# Side-chain changes in an antibody Fv modelled against an MmcQ/YjbR family protein

The target is an MmcQ/YjbR family DNA-binding protein from Lactobacillaceae, with the sequence: MQLAELVELVVDHTDGYECFPFNKPTRHEKIIWHVVKHQSNDKIIAMVFEKDDELLIDLKLTIEHGQQMRLIRGVEPGFHMNKEHWNTVYVNATDLTVNELINMIKESAELTI

The starting binder is an antibody Fv, with these heavy and light variable domains: VH: QVQLQESGPGLVKPSETLSLTCTVSGFSIILARLHWVRQAPGKGLEWLGVITVYEPPTYNTPFTSRLTISVDTSKNQFSLKLSSVTAADTAVYYCARARFKALDHWGQGTLVTVSS VL: EIVLTQSPDFQSVTPKEKVTITCRASQSVYINLHWYQQKPDQSPKLLIKHISELASGIPSRFSGSGSGTDFTLTINSLEAEDAATYYCQQSSKYPLTFGQGTKLEIK

Predicted complex (target, then binder):
């Protein structure tokens, strides 16, 4: 899966829109953060980025569901976000199916209303 | 190069089933959102429905009892069947791909006439 | 269902003039408002997505603006090839809906 396809997957399954709040010209951020926010309230649904040649997405789950999903290869405690609720998925290295990833995206959108 | 092409019979008898196929190339059908839209002669655009490989289709309300949209990944095709057609179903039928919720590529369209 | 109402239904215009077409939604569609151009006997073509973002290959004389429920398509210097029917479309909620269309003709 390519980065643009992953961002589209998030936008298509939520009320989200892509923005770049952490990559303003006056900042020296090396990671390009593709942030998807709710159109309705501007809260973050997901963050899509590349690091060390890996395609990554940060998603919010309940604490209990996040702990279960972290048992799956390629699901880790959240990078750059609160690690209790946020989880990082290594999209091209994970054992998650596309349908499982879509369900996590939908849950992240529900939890961030 | 992204391409979509509709195919199927141009003439269908009343009460029968209209059946169309859209053949796609230049993009991954697995992650695509694929739409059917129609346009009666001299009229505006009417959205019929959408399908993905991993979710059941969503249909426009007036068509929920008559419309079936399906996808065949092995053939890079998705299909439309509209049952119990009448003259009111005479239209140009388009298939289209959505990217970021906008219909960014359309087929050339195929005219289907419902007549005895 | 979200109803989109375009204005005007028809406009006859002189080349080089500025053209404005409006689209009003029955409820907020946020940024999920797109514009399509359909020339005679052709498929619709995506012109503008998300209110104001030009689609690939679309000339800069086209622009879009608006927010929430009120949207505008502008052609700043009409060319003869712009004679077409223009549709707004929302993707905020299913069913997807189109405006009734605005037909532009050249005088």
């Amino acid at each position: 899966m390519q980065l643009a396809e992953l961002v589209e997957l998030v936008v298509d399954h939520t009320d989200g829109y892509e923005c770049f709040p952490f990559n303003k010209p006056t900042r020296h951020e090396k990671i390009i953060w593709h942030v998807v926010k709710h159109q309705s309230n501007d809260k973050i649904i997901a963050m899509v980025f590349e690091k060390d040649d890996e395609l990554l997405i940060d998603l919010k789950l309940t604490i209990e569901h996040g702990q279960q999903m972290r048992l799956i290869r390629g699901v880790e405690p959240g990078f750059h976000m609160n690690k209790e609720h946020w989880n990082t998925v290594y999209v091209n290295a994970t054992d998650l199916t596309v349908n499982e990833l879509i369900n996590m995206i939908k849950e992240s959108a529900e939890l961030t209303i | 190069q992204v391409q979509l092409q509709e195919s199927g019979p141009g003439l269908v008898k009343p009460s029968e089933t209209l059946s169309l196929t859209c053949t796609v190339s230049g993009f991954s059908i697995i992650l695509a959102r694929l739409h059917w839209v129609r346009q009666a002669p001299g009229k505006g655009l009417e959205w019929l429905g959408v399908i993905t490989v991993y979710e059941p289709p969503t249909y426009n309300t007036p068509f929920t009892s008559r419309l079936t949209i399906s996808v065949d990944t092995s053939k890079n095709q998705f299909s439309l069947k509209l049952s119990s057609v009448t003259a009111a179903d005479t239209a140009v039928y388009y298939c289209a791909r959505a990217r970021f919720k906008a219909l960014d590529h359309w087929g050339q369209g195929t005219l289907v006439t419902v007549s005895s | 269902e979200i109803v989109l109402t375009q204005s005007p239904d028809f406009q006859s215009v002189t080349p080089k003039e500025k053209v404005t077409i409006t689209c009003r939604a029955s409820q907020s569609v946020y940024i999920n408002l797109h514009w399509y151009q359909q020339k005679p006997d052709q498929s619709p073509k995506l012109l503008i997505k998300h209110i104001s973002e030009l689609a690939s290959g679309i000339p800069s004389r086209f622009s879009g603006s608006g927010s929430g429920t009120d949207f505008t398509l502008t052609i700043n210097s009409l060319e003869a090839e712009d004679a077409a029917t223009y549709y707004c479309q929302q993707s905020s909620k299913y069913p997807l809906t189109f405006g009734q269309g605005t037909k532009l003709e050249i005088k």

The site on the target is largely helical. One stretch presents the acidic Glu5, Glu8 and Asp12 among Val7, Leu9, Val11 and His13, and another supplies Val98, Asn99, Ile102 and Lys106. The heavy chain faces both, while the light chain meets Tyr17 in a strand and Gln39 and Ser40 in a loop.

Residues are numbered sequentially along each chain, not by an antibody convention. Binder residues are labelled heavy or light, and unlabelled residues belong to the target. All structures and binding effects here are computed predictions, and experiments might show otherwise. Each design is made from, and compared with, the best so far, called the incumbent.

## 1. Heavy Arg33Phe and heavy Ala98Leu

With heavy Arg33Phe in CDR-H1 and heavy Ala98Leu in CDR-H3, predicted binding is stronger, and this design becomes the incumbent. The arginine lies against Asp12 alone, whereas the phenylalanine covers His13 too. The leucine packs against Asp12, replacing an alanine that only grazes Glu8. Nearby, the backbone hydrogen bond of heavy Phe100 moves from Glu8 to Asp12, while heavy Leu31 loses its packing with Glu5 and heavy Lys101 its packing with Asp12. Fuller coverage of the helix may explain the gain, though the two contributions cannot be separated here.

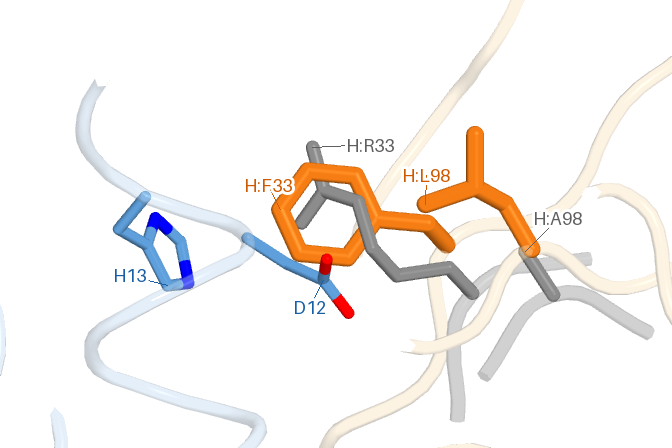
Heavy Arg33Phe and heavy Ala98Leu are shown with old side chains in gray, new ones in orange, and target Asp12 and His13 in blue. Only one of the repeated predictions is pictured each time, with dashes for its possible hydrogen bonds; the text goes by what most predictions agree on, which may be fewer bonds.

## 2. Heavy Phe33Lys and heavy Lys101Arg

Combining heavy Phe33Lys with heavy Lys101Arg in CDR-H3 gives a predicted loss, and neither is kept. The new lysine still meets Asp12 and His13 and adds a hydrogen bond to the Asp12 backbone. The arginine preserves its predecessor's contacts with Val11, Asp12 and Thr14 and also bonds to the Val11 backbone. These contacts do not explain the loss, but they caution against assuming that extra hydrogen bonds help.

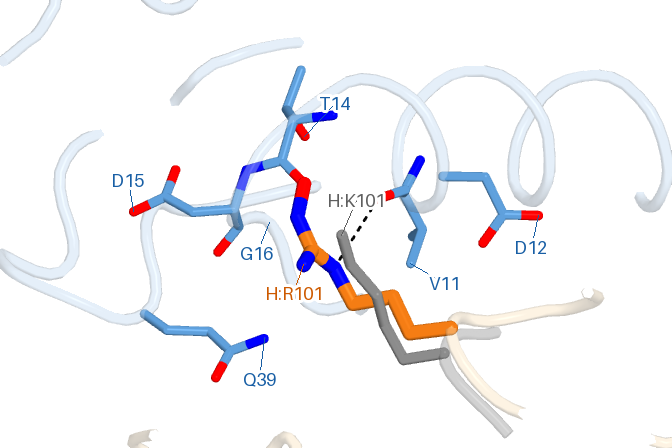
Heavy Lys101Arg is shown among target residues including Val11, Asp12 and Thr14.

## 3. Heavy Phe33Trp and light Val29Trp

Heavy Phe33Trp with light Val29Trp in CDR-L1 is predicted to be severely damaging, so the incumbent stands. Beforehand, the phenylalanine rests on Asp12 and His13 and the valine scarcely reaches Gln39. The variant cannot be placed reliably on the target, leaving its contacts unknown. Either tryptophan might be too bulky for its surroundings.

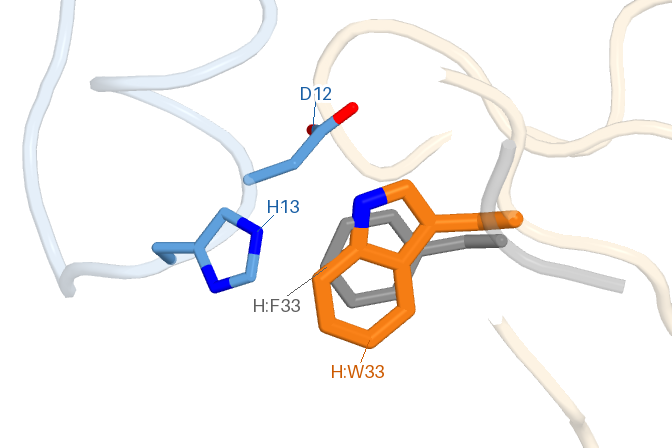
Heavy Phe33Trp is shown beside target Asp12 and His13.

## 4. Heavy Tyr54Pro and light Asn32Lys

After heavy Tyr54Pro in CDR-H2 and light Asn32Lys in CDR-L1, predicted binding is much weaker, and both are set aside. The tyrosine spans Val98, Asn99 and Ile102, but proline reaches only Asn99. The lysine keeps the asparagine's hydrogen bond to Gln39 and adds one to the Asp15 backbone, yet neighbouring light Ile31 loses both its packing and its backbone bond with Gln39. The cost could come from uncovering a hydrophobic patch, disturbing the light loop, or both.

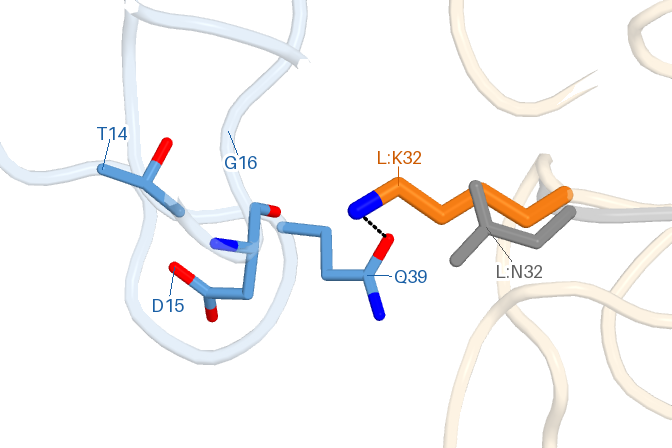
Light Asn32Lys is shown with target Thr14, Asp15, Gly16 and Gln39.

## 5. Heavy Arg99Thr and heavy Lys101Glu

The CDR-H3 changes heavy Arg99Thr and heavy Lys101Glu bring a large predicted loss and are discarded. In the incumbent, the arginine forms a salt bridge with Glu8, while the lysine lies against Val11 and bonds to the Thr14 backbone. No dependable arrangement emerges for the variant. Removing two positive charges and adding a negative one plausibly sets the loop against the acidic helix it faces.

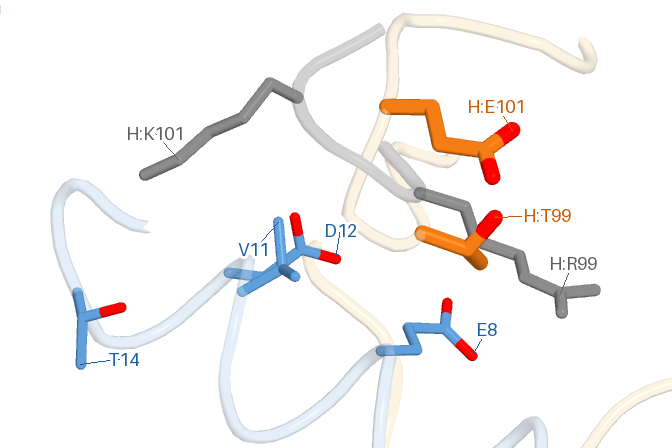
Heavy Arg99Thr and heavy Lys101Glu are laid onto the earlier design's pose, beside target Glu8, Val11, Asp12 and Thr14.

## 6. Heavy Leu31Ile and light Tyr30Leu

With heavy Leu31Ile in CDR-H1 and light Tyr30Leu in CDR-L1, predicted binding is improved, and both are carried forward. Heavy Leu31 only brushes Met1, Leu9 and Val98, whereas the isoleucine settles against Glu5 and Leu9. Branching closer to the backbone may suit this part of the helix. Light Leu30 keeps the tyrosine's contact with Gln39 but not Ser40, and light Ile31 leaves Tyr17. The contacts thus point toward the heavy change, although this pair alone cannot establish that.

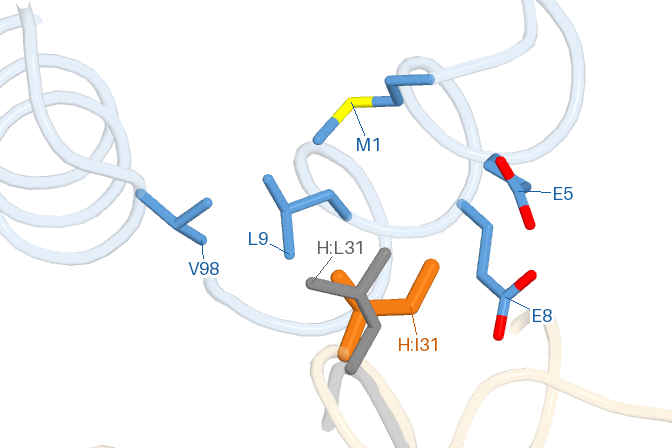
Heavy Leu31Ile is shown with target Met1, Glu5, Glu8, Leu9 and Val98.

## 7. Heavy Asp104Ala

Heavy Asp104Ala in CDR-H3 is predicted to be advantageous and joins the incumbent. Neither side chain makes lasting contact with the target, but heavy Arg97 gains a salt bridge with Glu8. The effect appears indirect: removing a nearby negative charge may free that arginine to engage the target, and may also lessen repulsion from the acidic site.

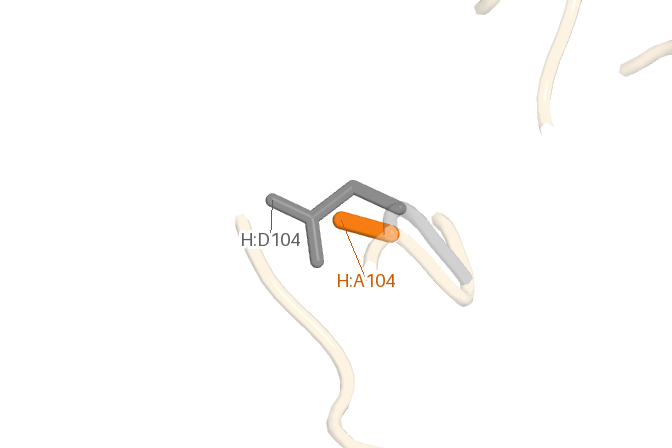
Heavy Asp104Ala is shown with no target residue close enough to be drawn.

## 8. Heavy Tyr54His

Heavy Tyr54His leaves predicted binding essentially unchanged, and the incumbent keeps its tyrosine. Histidine covers the same Val98, Asn99 and Ile102. A flat aromatic ring seems sufficient for this patch, with no evident need for the tyrosine hydroxyl.

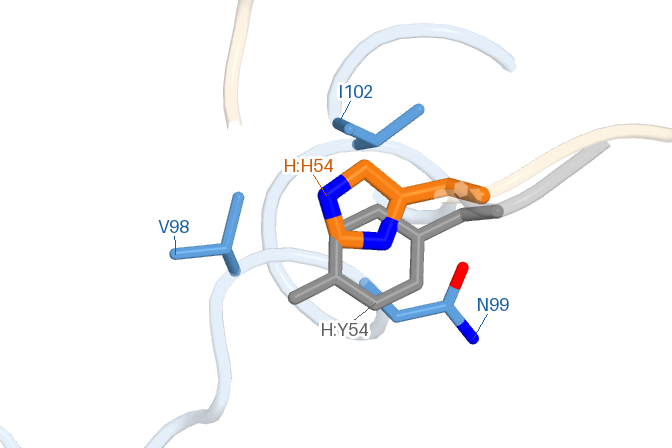
Heavy Tyr54His is shown against target Val98, Asn99 and Ile102.

## 9. Heavy Phe33Tyr and heavy Arg99Phe

When heavy Phe33Tyr accompanies heavy Arg99Phe, predicted binding is greatly reduced, and the pair is dropped. The tyrosine preserves packing with Asp12 and His13. The new phenylalanine still lies against Glu8 but cannot form the arginine's salt bridge, and light Ile31 loses its backbone bond to Gln39. The missing charge pair is a likely cause, though a cost from the added hydroxyl cannot be excluded.

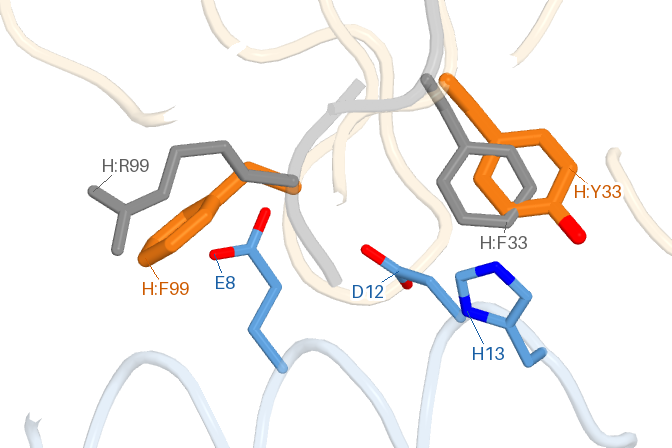
Heavy Phe33Tyr and heavy Arg99Phe are shown with target Glu8, Asp12 and His13.

## 10. Light Leu30Tyr

The reversion light Leu30Tyr is predicted to be tolerated, with no clear gain or loss, so leucine stays. Tyrosine keeps Gln39 and regains Ser40, and light Ile31 returns to Tyr17. These extra contacts apparently add little. The result also suggests that heavy Leu31Ile supplies the gain in design 6, although the background now includes heavy Ala104.

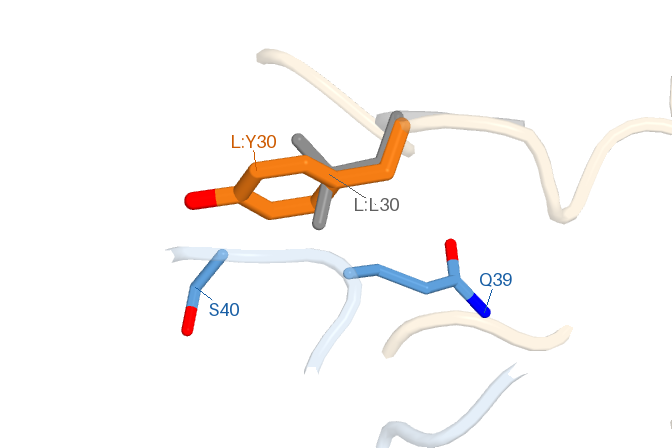
Light Leu30Tyr is shown beside target Gln39 and Ser40.

## 11. Heavy Lys101Tyr

Heavy Lys101Tyr produces a large predicted loss and is not retained. Tyrosine maintains the lysine's contacts with Val11, Asp12 and Thr14 and adds a bond to the Val11 backbone, so the local contacts do not account for the result. Elsewhere, light Ile31 loses its backbone bond to Gln39. The position may need a positive charge near the acidic helix, a slender side chain that leaves the light loop undisturbed, or both.

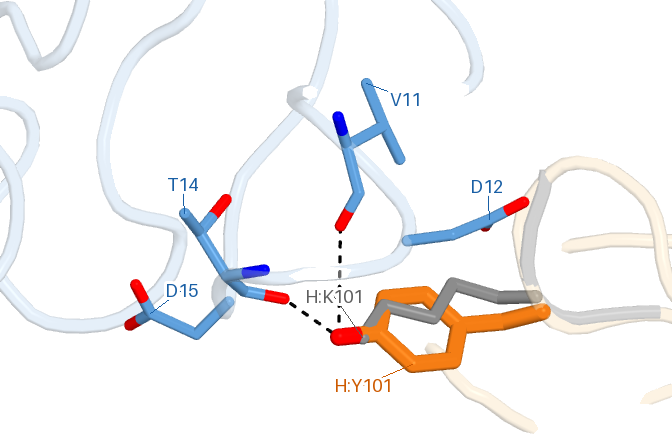
Heavy Lys101Tyr is shown with target Val11, Asp12, Thr14 and Asp15.

## 12. Heavy Phe33Leu and light Leu30Asn

With heavy Phe33Leu and light Leu30Asn, predicted binding is far weaker, and the incumbent remains. Heavy Leu33 holds Asp12 but gives up His13. The asparagine still meets Gln39, and light Ile31 regains Tyr17. Losing the ring against His13 may matter, as may making light position 30 small and polar, but such modest contact differences do not fully explain so large an effect.

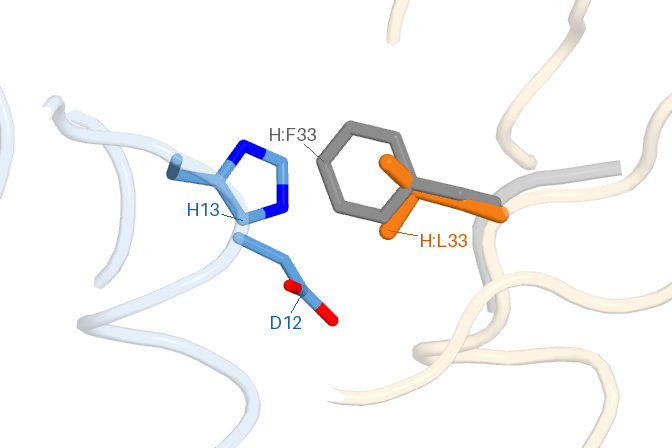
Heavy Phe33Leu is shown beside target Asp12 and His13.

## 13. Heavy Phe100Val and heavy Lys101Asn

The pairing of heavy Phe100Val and heavy Lys101Asn is predicted to be highly damaging and goes no further. The incumbent's phenylalanine lies across Val7, Glu8 and Val11, with the lysine extending to Thr14. The variant's position on the target is too uncertain to assign contacts. Shortening both side chains probably sacrifices hydrophobic coverage along with the positive charge.

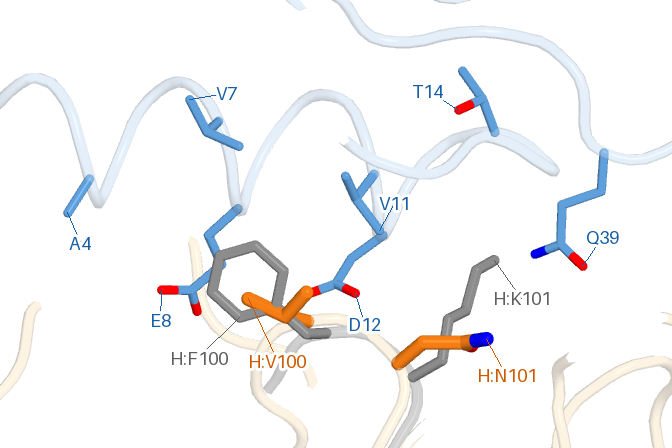
Heavy Phe100Val and heavy Lys101Asn are shown among target residues including Val7, Glu8, Val11, Asp12 and Thr14.

## 14. Heavy Glu55Asp and heavy Phe100Tyr

After heavy Glu55Asp in CDR-H2 and heavy Phe100Tyr, predicted binding is about the same, and neither is adopted. Aspartate preserves the salt bridge with Lys106. Tyrosine retains the phenylalanine's contacts and adds a hydrogen bond to the Ala4 backbone. Both changes conserve the original chemistry, which may explain the tolerance, although opposing effects could also cancel.

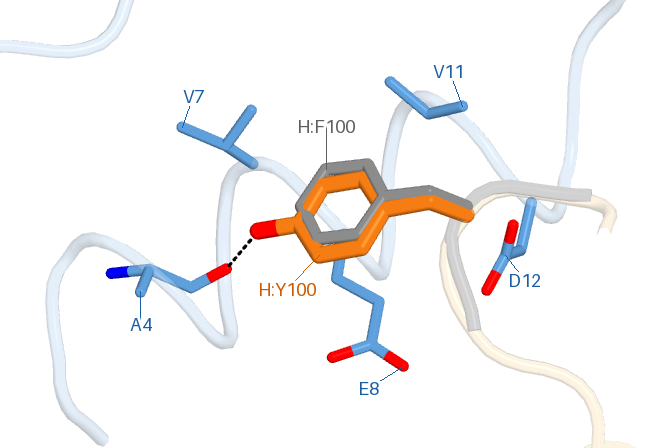
Heavy Phe100Tyr is shown with target Ala4, Val7, Glu8, Val11 and Asp12.

## 15. Light Asn32Gln

Light Asn32Gln reduces predicted binding, so asparagine is kept. The asparagine hydrogen-bonds to Gln39, whereas glutamine only skims Gly16 and Gln39. The amide group is the same, so the extra methylene probably carries it out of bonding position.

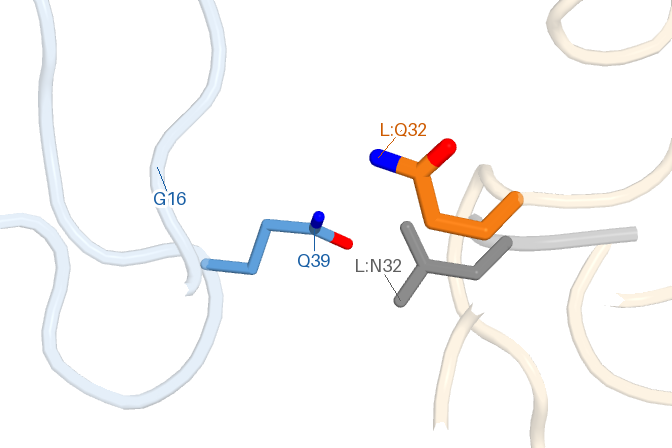
Light Asn32Gln is shown near target Gly16 and Gln39.

## 16. Heavy Phe33Val

Heavy Phe33Val gives a predicted loss, leaving the incumbent in place. Valine makes only marginal contact with Asp12 and no longer packs against His13. Because this change stands alone, it supports a contribution from the phenylalanine, probably through a broad ring that reaches both residues.

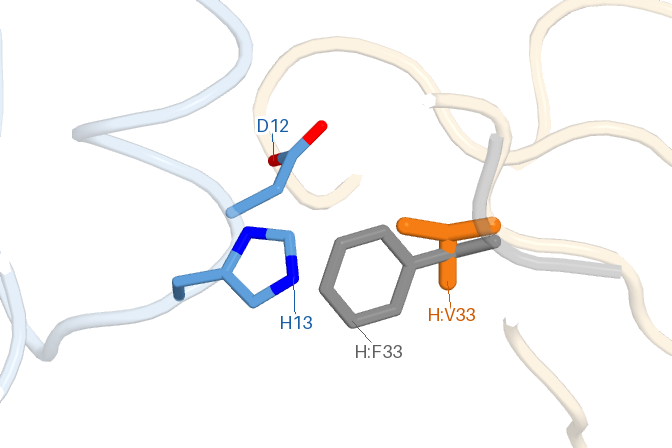
Heavy Phe33Val is shown beside target Asp12 and His13.

## 17. Light Leu30Tyr and light Asn32His

With light Leu30Tyr and light Asn32His together, predicted binding is weaker, and neither is kept. Tyrosine maintains the packing with Gln39, and histidine the hydrogen bond. However, light Ile31 loses its backbone bond to Gln39 while regaining Tyr17, and heavy Ile31 loses Glu5. Since the tyrosine alone is tolerated in design 10, the histidine is the likelier cause, perhaps because its ring shifts the loop.

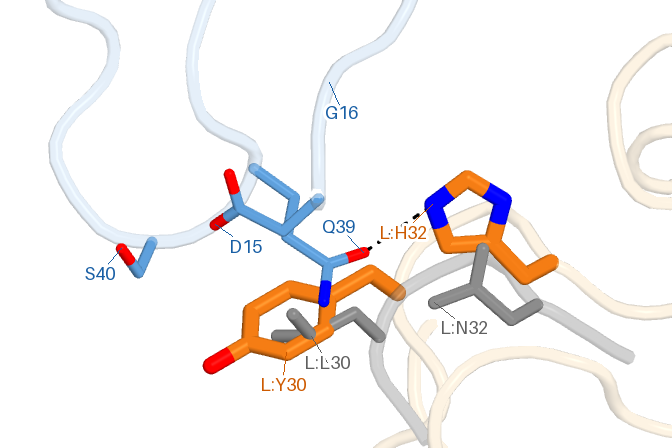
Light Leu30Tyr and light Asn32His are shown with target Asp15, Gly16, Gln39 and Ser40.

## The preferred design and what the target favors

Design 7 is the best overall, with the sequence: VH: QVQLQESGPGLVKPSETLSLTCTVSGFSIIIAFLHWVRQAPGKGLEWLGVITVYEPPTYNTPFTSRLTISVDTSKNQFSLKLSSVTAADTAVYYCARLRFKALAHWGQGTLVTVSS VL: EIVLTQSPDFQSVTPKEKVTITCRASQSVLINLHWYQQKPDQSPKLLIKHISELASGIPSRFSGSGSGTDFTLTINSLEAEDAATYYCQQSSKYPLTFGQGTKLEIK

It carries heavy Leu31Ile, heavy Arg33Phe, heavy Ala98Leu, heavy Asp104Ala and light Tyr30Leu. Its predicted binding is far stronger than that of the starting Fv, and its interface is modelled with confidence.

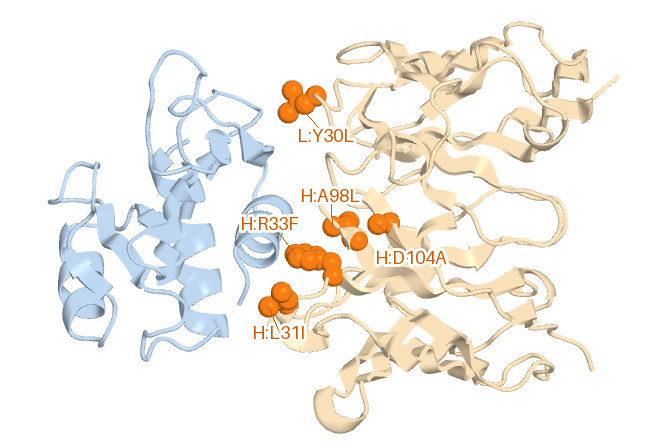
The whole final complex is shown with the target in pale blue, the binder in pale orange, and side chains that differ from the start as orange spheres.

The predictions favor a positively charged CDR-H3 against the acidic helix. Heavy Arg97 and heavy Arg99 pair with Glu8, heavy Lys101 engages Val11, Asp12 and Thr14, and alanine is preferred to aspartate at heavy 104. Around these charges, they favor close hydrophobic packing: heavy Ile31 on Glu5 and Leu9, heavy Phe33 on Asp12 and His13, and an aromatic ring at heavy 100 across Val7, Glu8 and Val11. Heavy Leu98 adds packing at Asp12, though its own contribution is untested.

Elsewhere, tyrosine or histidine serves at heavy 54, and either acid at heavy 55 reaches Lys106. Light 30 accepts leucine or tyrosine, while light 32 is best left as the compact asparagine, bonding to Gln39 alongside the light Ile31 backbone.

The predictions argue against shrinking heavy 33, enlarging light 32 or replacing heavy Lys101. Paired changes also count, less directly, against removing the charge at heavy 99, losing the aromatic rings at heavy 54 and heavy 100, and introducing tryptophan at heavy 33 and light 29.